# Fitting a helical minibinder to the loops of a diphosphokinase

A histidine with a glutamate next to it gave this site a polar centre, on a surface otherwise rich in isoleucine, proline and other nonpolar side chains. The site belonged to 2-amino-4-hydroxy-6-hydroxymethyldihydropteridine diphosphokinase from an unclassified member of Candidatus Margulisiibacteriota.

Target sequence: MIKAFLSLGSNLGDKELNIKKAIEALQTAKGIDIMMVSNCYETLPEGGGRNQPFFLNNAVEILTTLTPHELLEKAQEIESNLGRTNKNDYSPRIIDIDIVLYGEDIIIEEDLTIPHPLMHERLFVLEPLYEIAPDAIHPVMGETVEKLLHQLQNGYGIYN

Starting minibinder, 87 residues: MSLKEEIEKAKEKLKKLEKEAKDEESKRIVKKIKYFLYLLTRYQKREEEAENSGNPKERKSYKNRIEIFFARLKYLIAKLEKLLKNQ

Modelled complex:
């Protein structure tokens, strides 16, 4: 079994309920065991225009027997079932499920990048992840989640 | 030489070094270099978008990130070169 971290987000409807339903779907998925669930955090849309609805985000630690691509497929299936069951698909998705870390894997593919790109710059990823796994290591940056969050909050670019 | 030109030169150098990377340590460093090149490509695109939309603060922010991550990339390339020459 491999330890992985997911970032969940919602910016439409009952955001807390949407995240709760996504977690319930993950709990019932074959090959996924949920280990830790963070609190939810409110954030403004990254890089979006003014007057965008805020996001509600959390982080989930799992143990999984699924491969990175199987986990991606499961996440996309849950997103579709929760968001794409709306009658009109003209709006943003109700739920986003992103793979942030998958063990120590480094994957750069057209449809999948792990560690999730730009996670090191996103408070809505790092704050929830810090709550449940401050010692988790970014396999490319070589830094803990705690240190990445501290660097982001202080505005420093640090390299060695 | 411009930072953009240095990044392209680094891409060319990686293509040569990757062919020589045979052990797991060298291959993993290649993956890290590829990840940083992927990030730099995204930052360059966002810098261009910020420039085209007339957002100088955001453009400068992406330019600073490009400089920081290119320095980390150069460190990894130098580490890979040393590793390959010392085997």
């Amino acid at each position: 079994m491999i330890k992985a971290f997911l970032s969940l987000g919602s910016n439409l409807g009952d955001k807390e309920l949407n995240i709760k339903k996504a977690i319930e779907a993950l709990q019932t998925a074959k090959g996924i065991d949920i280990m830790m669930v963070s609190n939810c955090y409110e954030t403004l849309p990254e890089g979006g225009g003014r007057n965008q609805p805020f996001f509600l985000n959390n982080a989930v630690e799992i143990l999984t027997t699924l491969t990175p691509h199987e986990l991606l497929e499961k996440a996309q299936e849950i997103e579709s079932n929760l968001g794409r069951t709306n009658k009109n698909d003209y709006s943003p998705r109700i739920i986003d499920i992103d793979i942030v870390l998958y063990g120590e894997d480094i994957i750069i593919e057209e449809d999948l990048t792990i560690p999730h790109p730009l996670m090191h710059e996103r408070l809505f990823v790092l704050e929830p992840l810090y709550e449940i796994a401050p010692d988790a290591i970014h396999p490319v940056m070589g830094e803990t989640v705690e240190k990445l969050l501290h660097q982001l909050q202080n505005g420093y670019g640090i390299y060695n | 030489m411009s930072l953009k030109e240095e990044i392209e030169k680094a891409k060319e150098k990686l293509k040569k070094l990757e062919k020589e990377a045979k052990d797991e340590e060298s291959k993993r460093i290649v993956k890290k270099i590829k990840y940083f090149l992927y990030l730099l490509t995204r930052y360059q695109k966002r810098e261009e978008e910020a420039e085209n939309s007339g957002n100088p603060k955001e453009r400068k922010s992406y330019k600073n990130r490009i400089e920081i991550f290119f320095a980390r990339l150069k460190y990894l390339i130098a580490k890979l070169e040393k590793l390959l020459k010392n085997q």

All structures and effects on binding came from computation, and none was measured. Residues numbered above 100 below are the target's, and the rest are the binder's.

At the start, binder helix 2 lay across target I106, I108, P117 and V140 and reached the polar pair, H120 and E121. Helix 3 met E121 and M141. Each design was made from, and compared with, the best one so far, called the reference.

## Helix 3 and the aromatic contacts

Relative to the reference, R28A/F69Y was predicted to bind far worse. On helix 2, R28 had hydrogen-bonded to the backbone of target E104, whereas alanine made no lasting contact. On helix 3, Y69 kept the phenylalanine's contact with M141, reached Y159 and hydrogen-bonded to H120. Either the lost arginine or the cost of burying a hydroxyl could have been responsible, and neither change was kept.

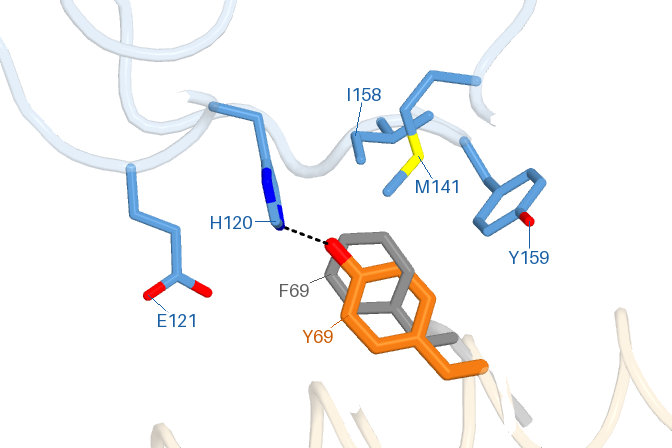
F69Y near target H120, E121, M141, I158 and Y159, with the old side chain in gray, the new one in orange and target residues in blue. Here and below, any dashes link polar atoms that lie close in one sampled model; only those that persist from model to model count as bonds in the text.

Due to E58K, the modelled interaction was reinforced. Neither side chain at this helix 3 position held a contact with the target, although binder I68 now settled against I158. Reversing the charge may have suited the acidic target loops or shifted the helix, but the contacts offered no direct explanation. This design became the reference.

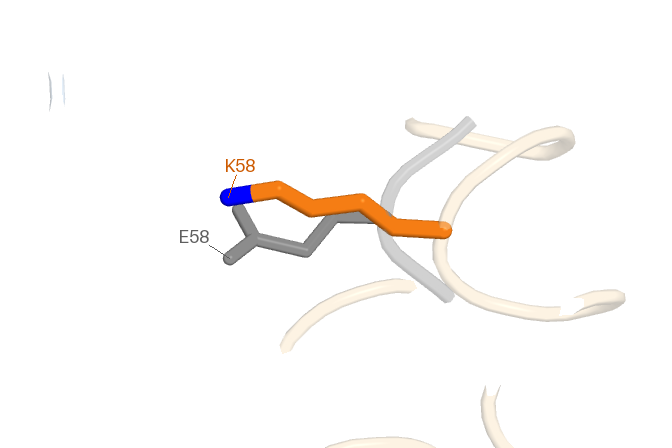
E58K, with no target residue close enough to be drawn.

The Y38F/F69L variant was predicted to bind less strongly than the reference. On helix 2, F38 preserved the tyrosine's packing against I108, T113 and P117. L69, however, no longer reached M141, and helix 3 also lost the contacts of R65 with Y159 and I68 with I158. This pointed to the missing ring at 69, though the pairing prevented a firm assignment. Both changes were dropped.

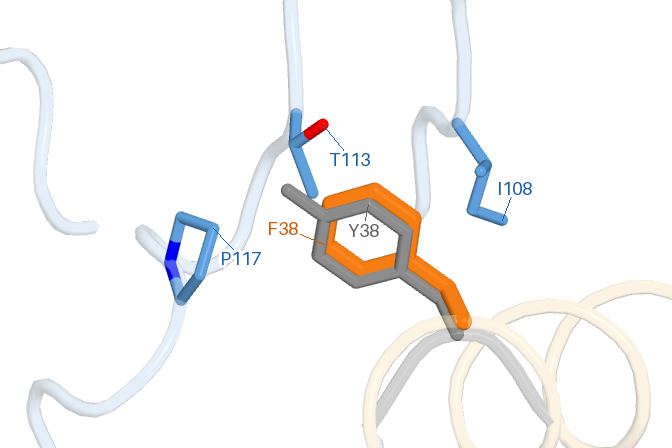
Y38F beside target I108, T113 and P117.

## Helix 2 along the isoleucines and P117

K31E gave a worse binder in the prediction. Glutamate still rested on target I106, as lysine had, but binder K32 lost I106 and Y35 lost T113, while F69 gained H120. Because I106 sat in a stretch rich in acidic residues, a negative charge at 31 was plausibly repelled. The reference kept its lysine.

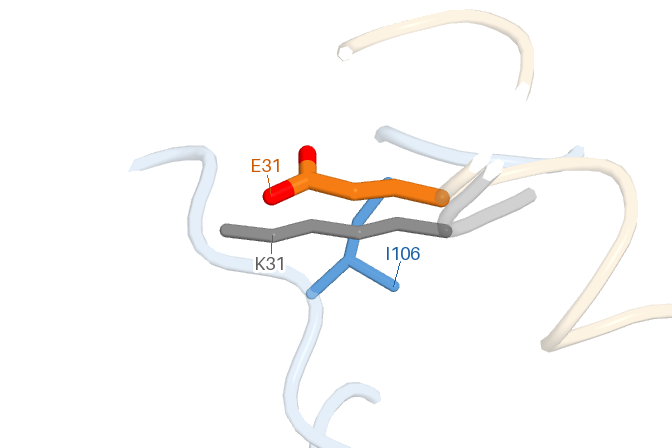
K31E beside target I106.

Given Y38I/E67H, predicted binding rose. Isoleucine at 38 touched only I108, giving up the tyrosine's contacts with T113 and P117. Nearby, binder K34 gained I108 and Y35 formed a hydrogen bond to H138, so the smaller side chain may have let its neighbours seat better. Position 67 on helix 3 had no stable contact before or after, but removing its negative charge could also have mattered. Both changes were carried forward.

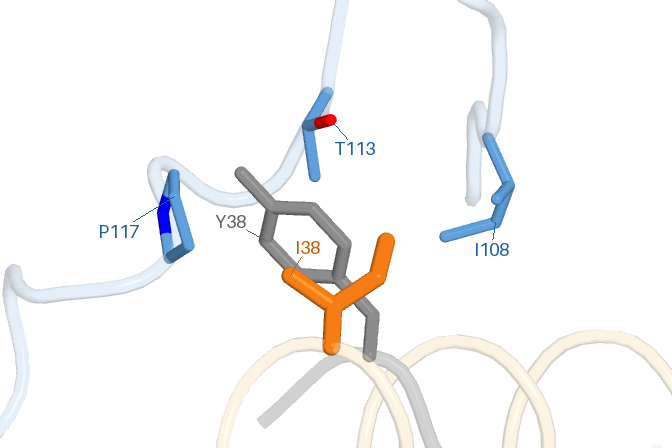
Y38I with target I108, T113 and P117.

Variant K34E/R42K behaved in the calculation much like the reference. Position 34 stayed against I108 despite the charge reversal, and lysine at 42 lay on P117 and L118 as arginine had. These contacts probably relied on the hydrocarbon stems of the side chains, which both replacements retained. The reference was unchanged.

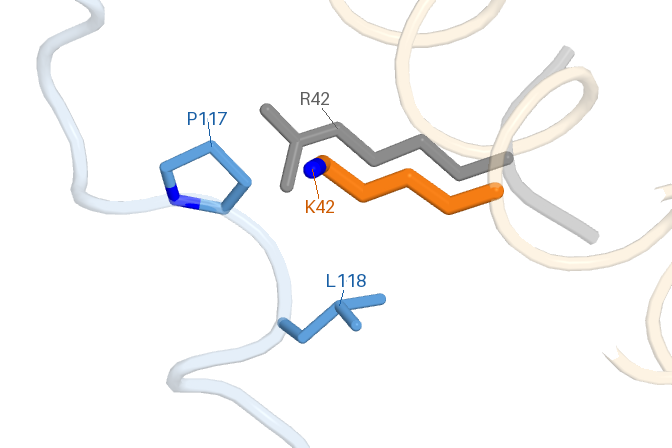
R42K beside target P117 and L118.

Compared with the reference, L39T was expected to bind worse. Leucine had packed against P117 and H120, whereas threonine only grazed L118 and H120. The shorter, more polar side chain seemed to leave this spot underfilled, and new contacts from binder R65 and F69 to Y156 did not compensate. Leucine stayed.

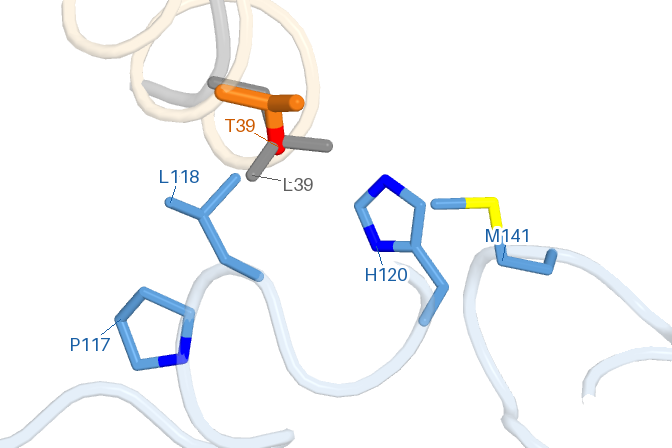
L39T among target P117, L118, H120 and M141.

With K31L/F36Y, the predicted interaction was strengthened. Lysine at 31 had touched I106 alone, while leucine spanned I106 and I108, a natural match of aliphatic side chains. Y36 kept V140 but lost the phenylalanine's contact with M141, and binder R72 lost its hydrogen bond to the M141 backbone. The contacts made leucine the likelier contributor, but neither change was tested alone. Both entered the reference.

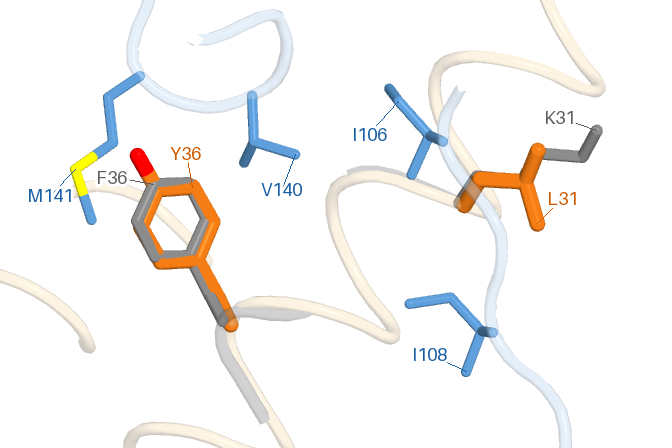
K31L and F36Y with target I106, I108, V140 and M141.

For the K32V/R42L variant, computed binding was weaker than for the reference. The long K32 side chain had lain against I106 and V140, which valine scarcely reached. Leucine at 42 exchanged the arginine's contact with P117 for L118, and binder R46 came near the similarly charged target R122. Greater hydrophobicity apparently could not replace reach, and the pair was set aside.

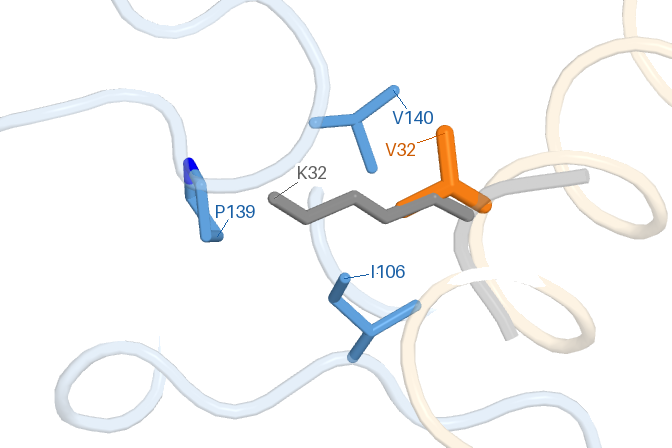
K32V near target I106, P139 and V140.

## Around H120, E121 and the target's C-terminal tail

L39R made a far worse binder by prediction. Arginine kept the leucine's packing on P117 and H120, adding a hydrogen bond to the P117 backbone and a salt bridge with E121. Elsewhere, though, binder Y35 lost its hydrogen bond to the P115 backbone, and R65 and I68 both left I158. A long, charged side chain probably disturbed the seating of both helices and was costly to bury. The change was not kept.

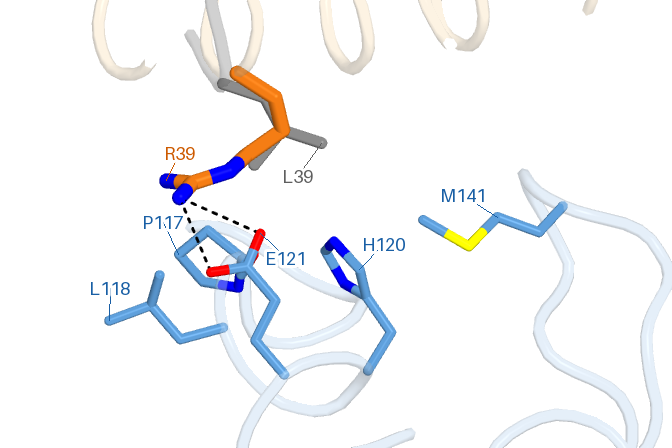
L39R among target P117, L118, H120, E121 and M141.

Given K34E/R65A, modelled binding stayed about level. E34 only brushed I108, where lysine had packed. On helix 3, alanine gave up the R65 salt bridge with E121 and most of its contact with I158 and Y159. Binder F69 shifted from M141 and I158 to Y159, and S61 gained a hydrogen bond to the G157 backbone. The target's tail may have adjusted enough to offset the losses. The reference stood.

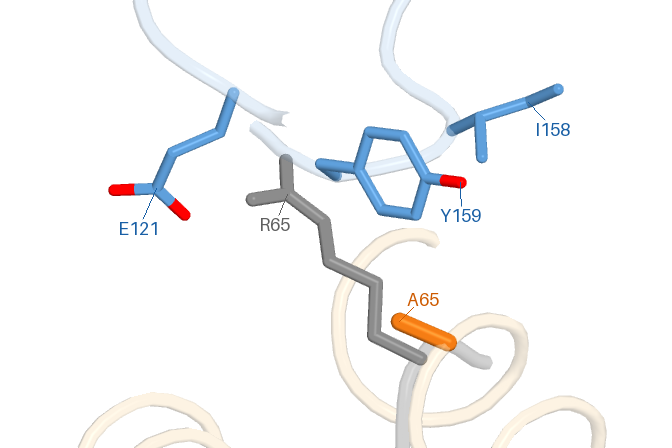
R65A near target E121, I158 and Y159.

Variant R65H/R72K behaved as a compromised binder in the prediction. Histidine lost the E121 salt bridge and kept only a glancing contact with I158. R72 had lightly touched M141 and I158, whereas K72 packed on Y159, as I68 now did too. Since the preceding design had tolerated losing the salt bridge, the cause might have been the histidine itself or the change at 72; the contacts did not settle it. Neither was retained.

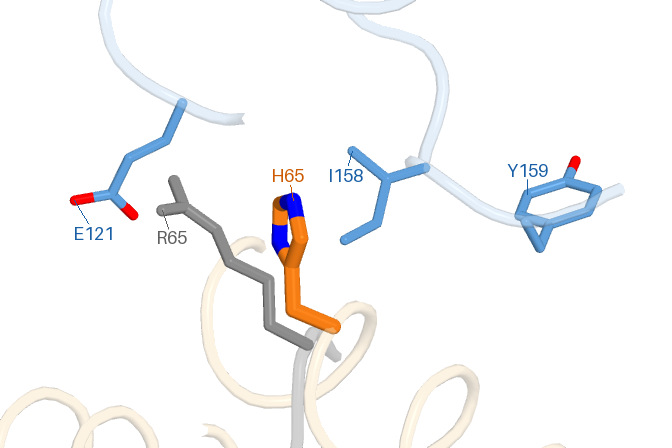
R65H near target E121, I158 and Y159.

Relative to the reference, L39Y was predicted to bind far worse. Tyrosine packed on H120 and hydrogen-bonded to it, but lost the leucine's contact with P117. Binder R65 also lost Y159, I68 lost I158, and R46 approached target R122. Together with threonine and arginine, this suggested a space suited to a medium-sized nonpolar side chain, so leucine remained.

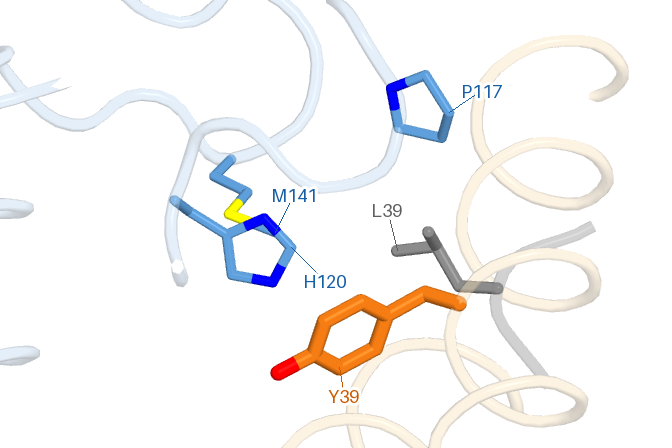
L39Y beside target P117, H120 and M141.

With K63S/R65A, the computed interaction was essentially undisturbed. Position 63 on helix 3 made no lasting contact as either lysine or serine. Alanine at 65 again removed the E121 salt bridge and loosened packing on I158 and Y159, while binder S61 found a backbone partner, this time N160. R65 again looked dispensable, but with no gain the changes were not adopted.

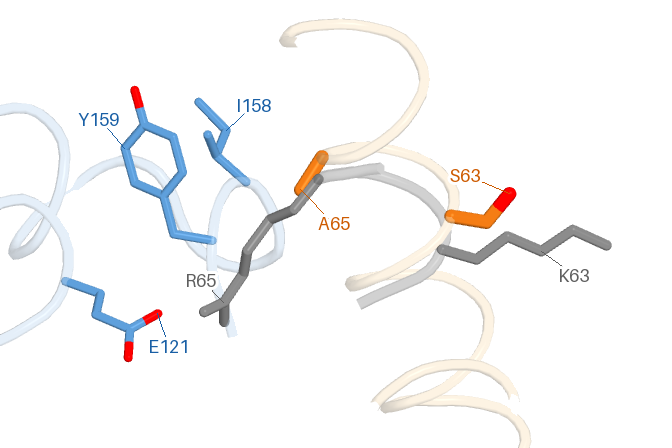
R65A and K63S, shown with target E121, I158 and Y159.

## The surface between P115 and M141

The Y35Q/R72F variant was predicted to bind far less strongly than the reference. On helix 2, Y35 had packed against I108, T113, P115, P117, H138 and V140, with hydrogen bonds to H138 and the backbones of P115 and H116. R72 had only skimmed M141 and I158. The variant could not be placed reliably on the target, so its contacts were unknown. Loss of the extensively packed ring was the likelier cause, although R72F may have contributed. Both changes were discarded.

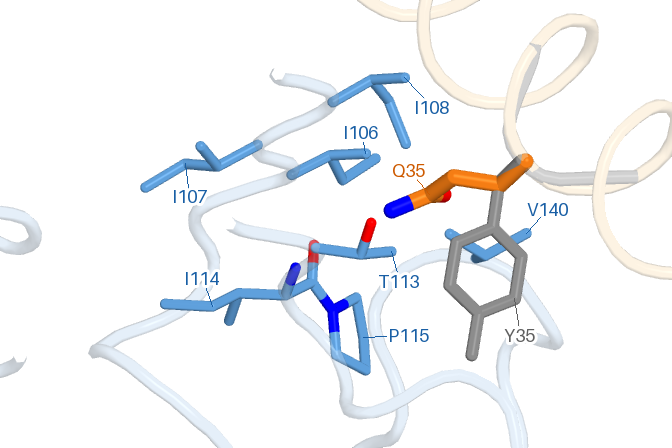
Y35Q, with the variant laid onto the earlier design's pose, near target I106, I108, T113, P115 and V140.

## The interface as a whole

The best design carried K31L/F36Y/Y38I/E58K/E67H. It was predicted to bind far better than the starting design, and its interface was modelled with confidence.

Final sequence: MSLKEEIEKAKEKLKKLEKEAKDEESKRIVLKIKYYLILLTRYQKREEEAENSGNPKKRKSYKNRIHIFFARLKYLIAKLEKLLKNQ

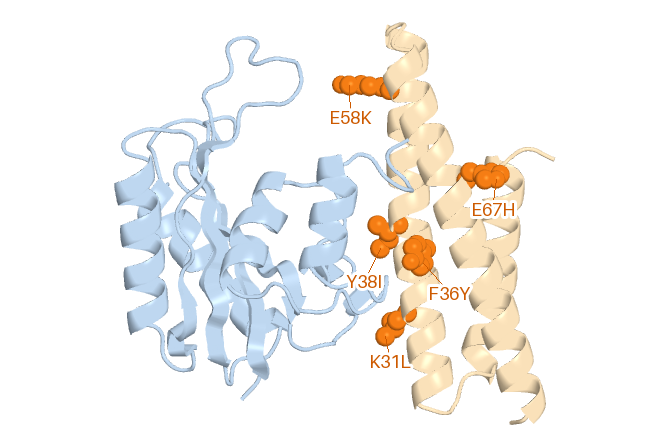
The whole final complex, with the target in pale blue, the binder in pale orange and side chains that differ from the start as orange spheres.

The predictions favored an interface carried by binder helix 2. At its centre were a tyrosine at 35, combining broad packing with hydrogen bonds, and a leucine at 39, fitted against target P117 and H120. Aliphatic side chains at 31 and 38 appeared to suit the I106 and I108 patch, although each arrived with another change. Long side chains at 32 and 42 reached V140 and P117, respectively, and the best design kept R28 on the E104 backbone. Binder Y43 hydrogen-bonded to H120 and E121, and R46 paired with E121, but neither was varied. On helix 3, the predictions favored lysine over glutamate at 58 and designs retaining phenylalanine at 69 and arginine at 72, while 65 tolerated alanine.

The predictions argued against a negative charge at 31, against small polar, charged or bulky aromatic replacements at 39, and probably against removing the ring at 35. On this surface, they favored preserving the close fit of the central side chains over adding hydrogen bonds or salt bridges at its expense.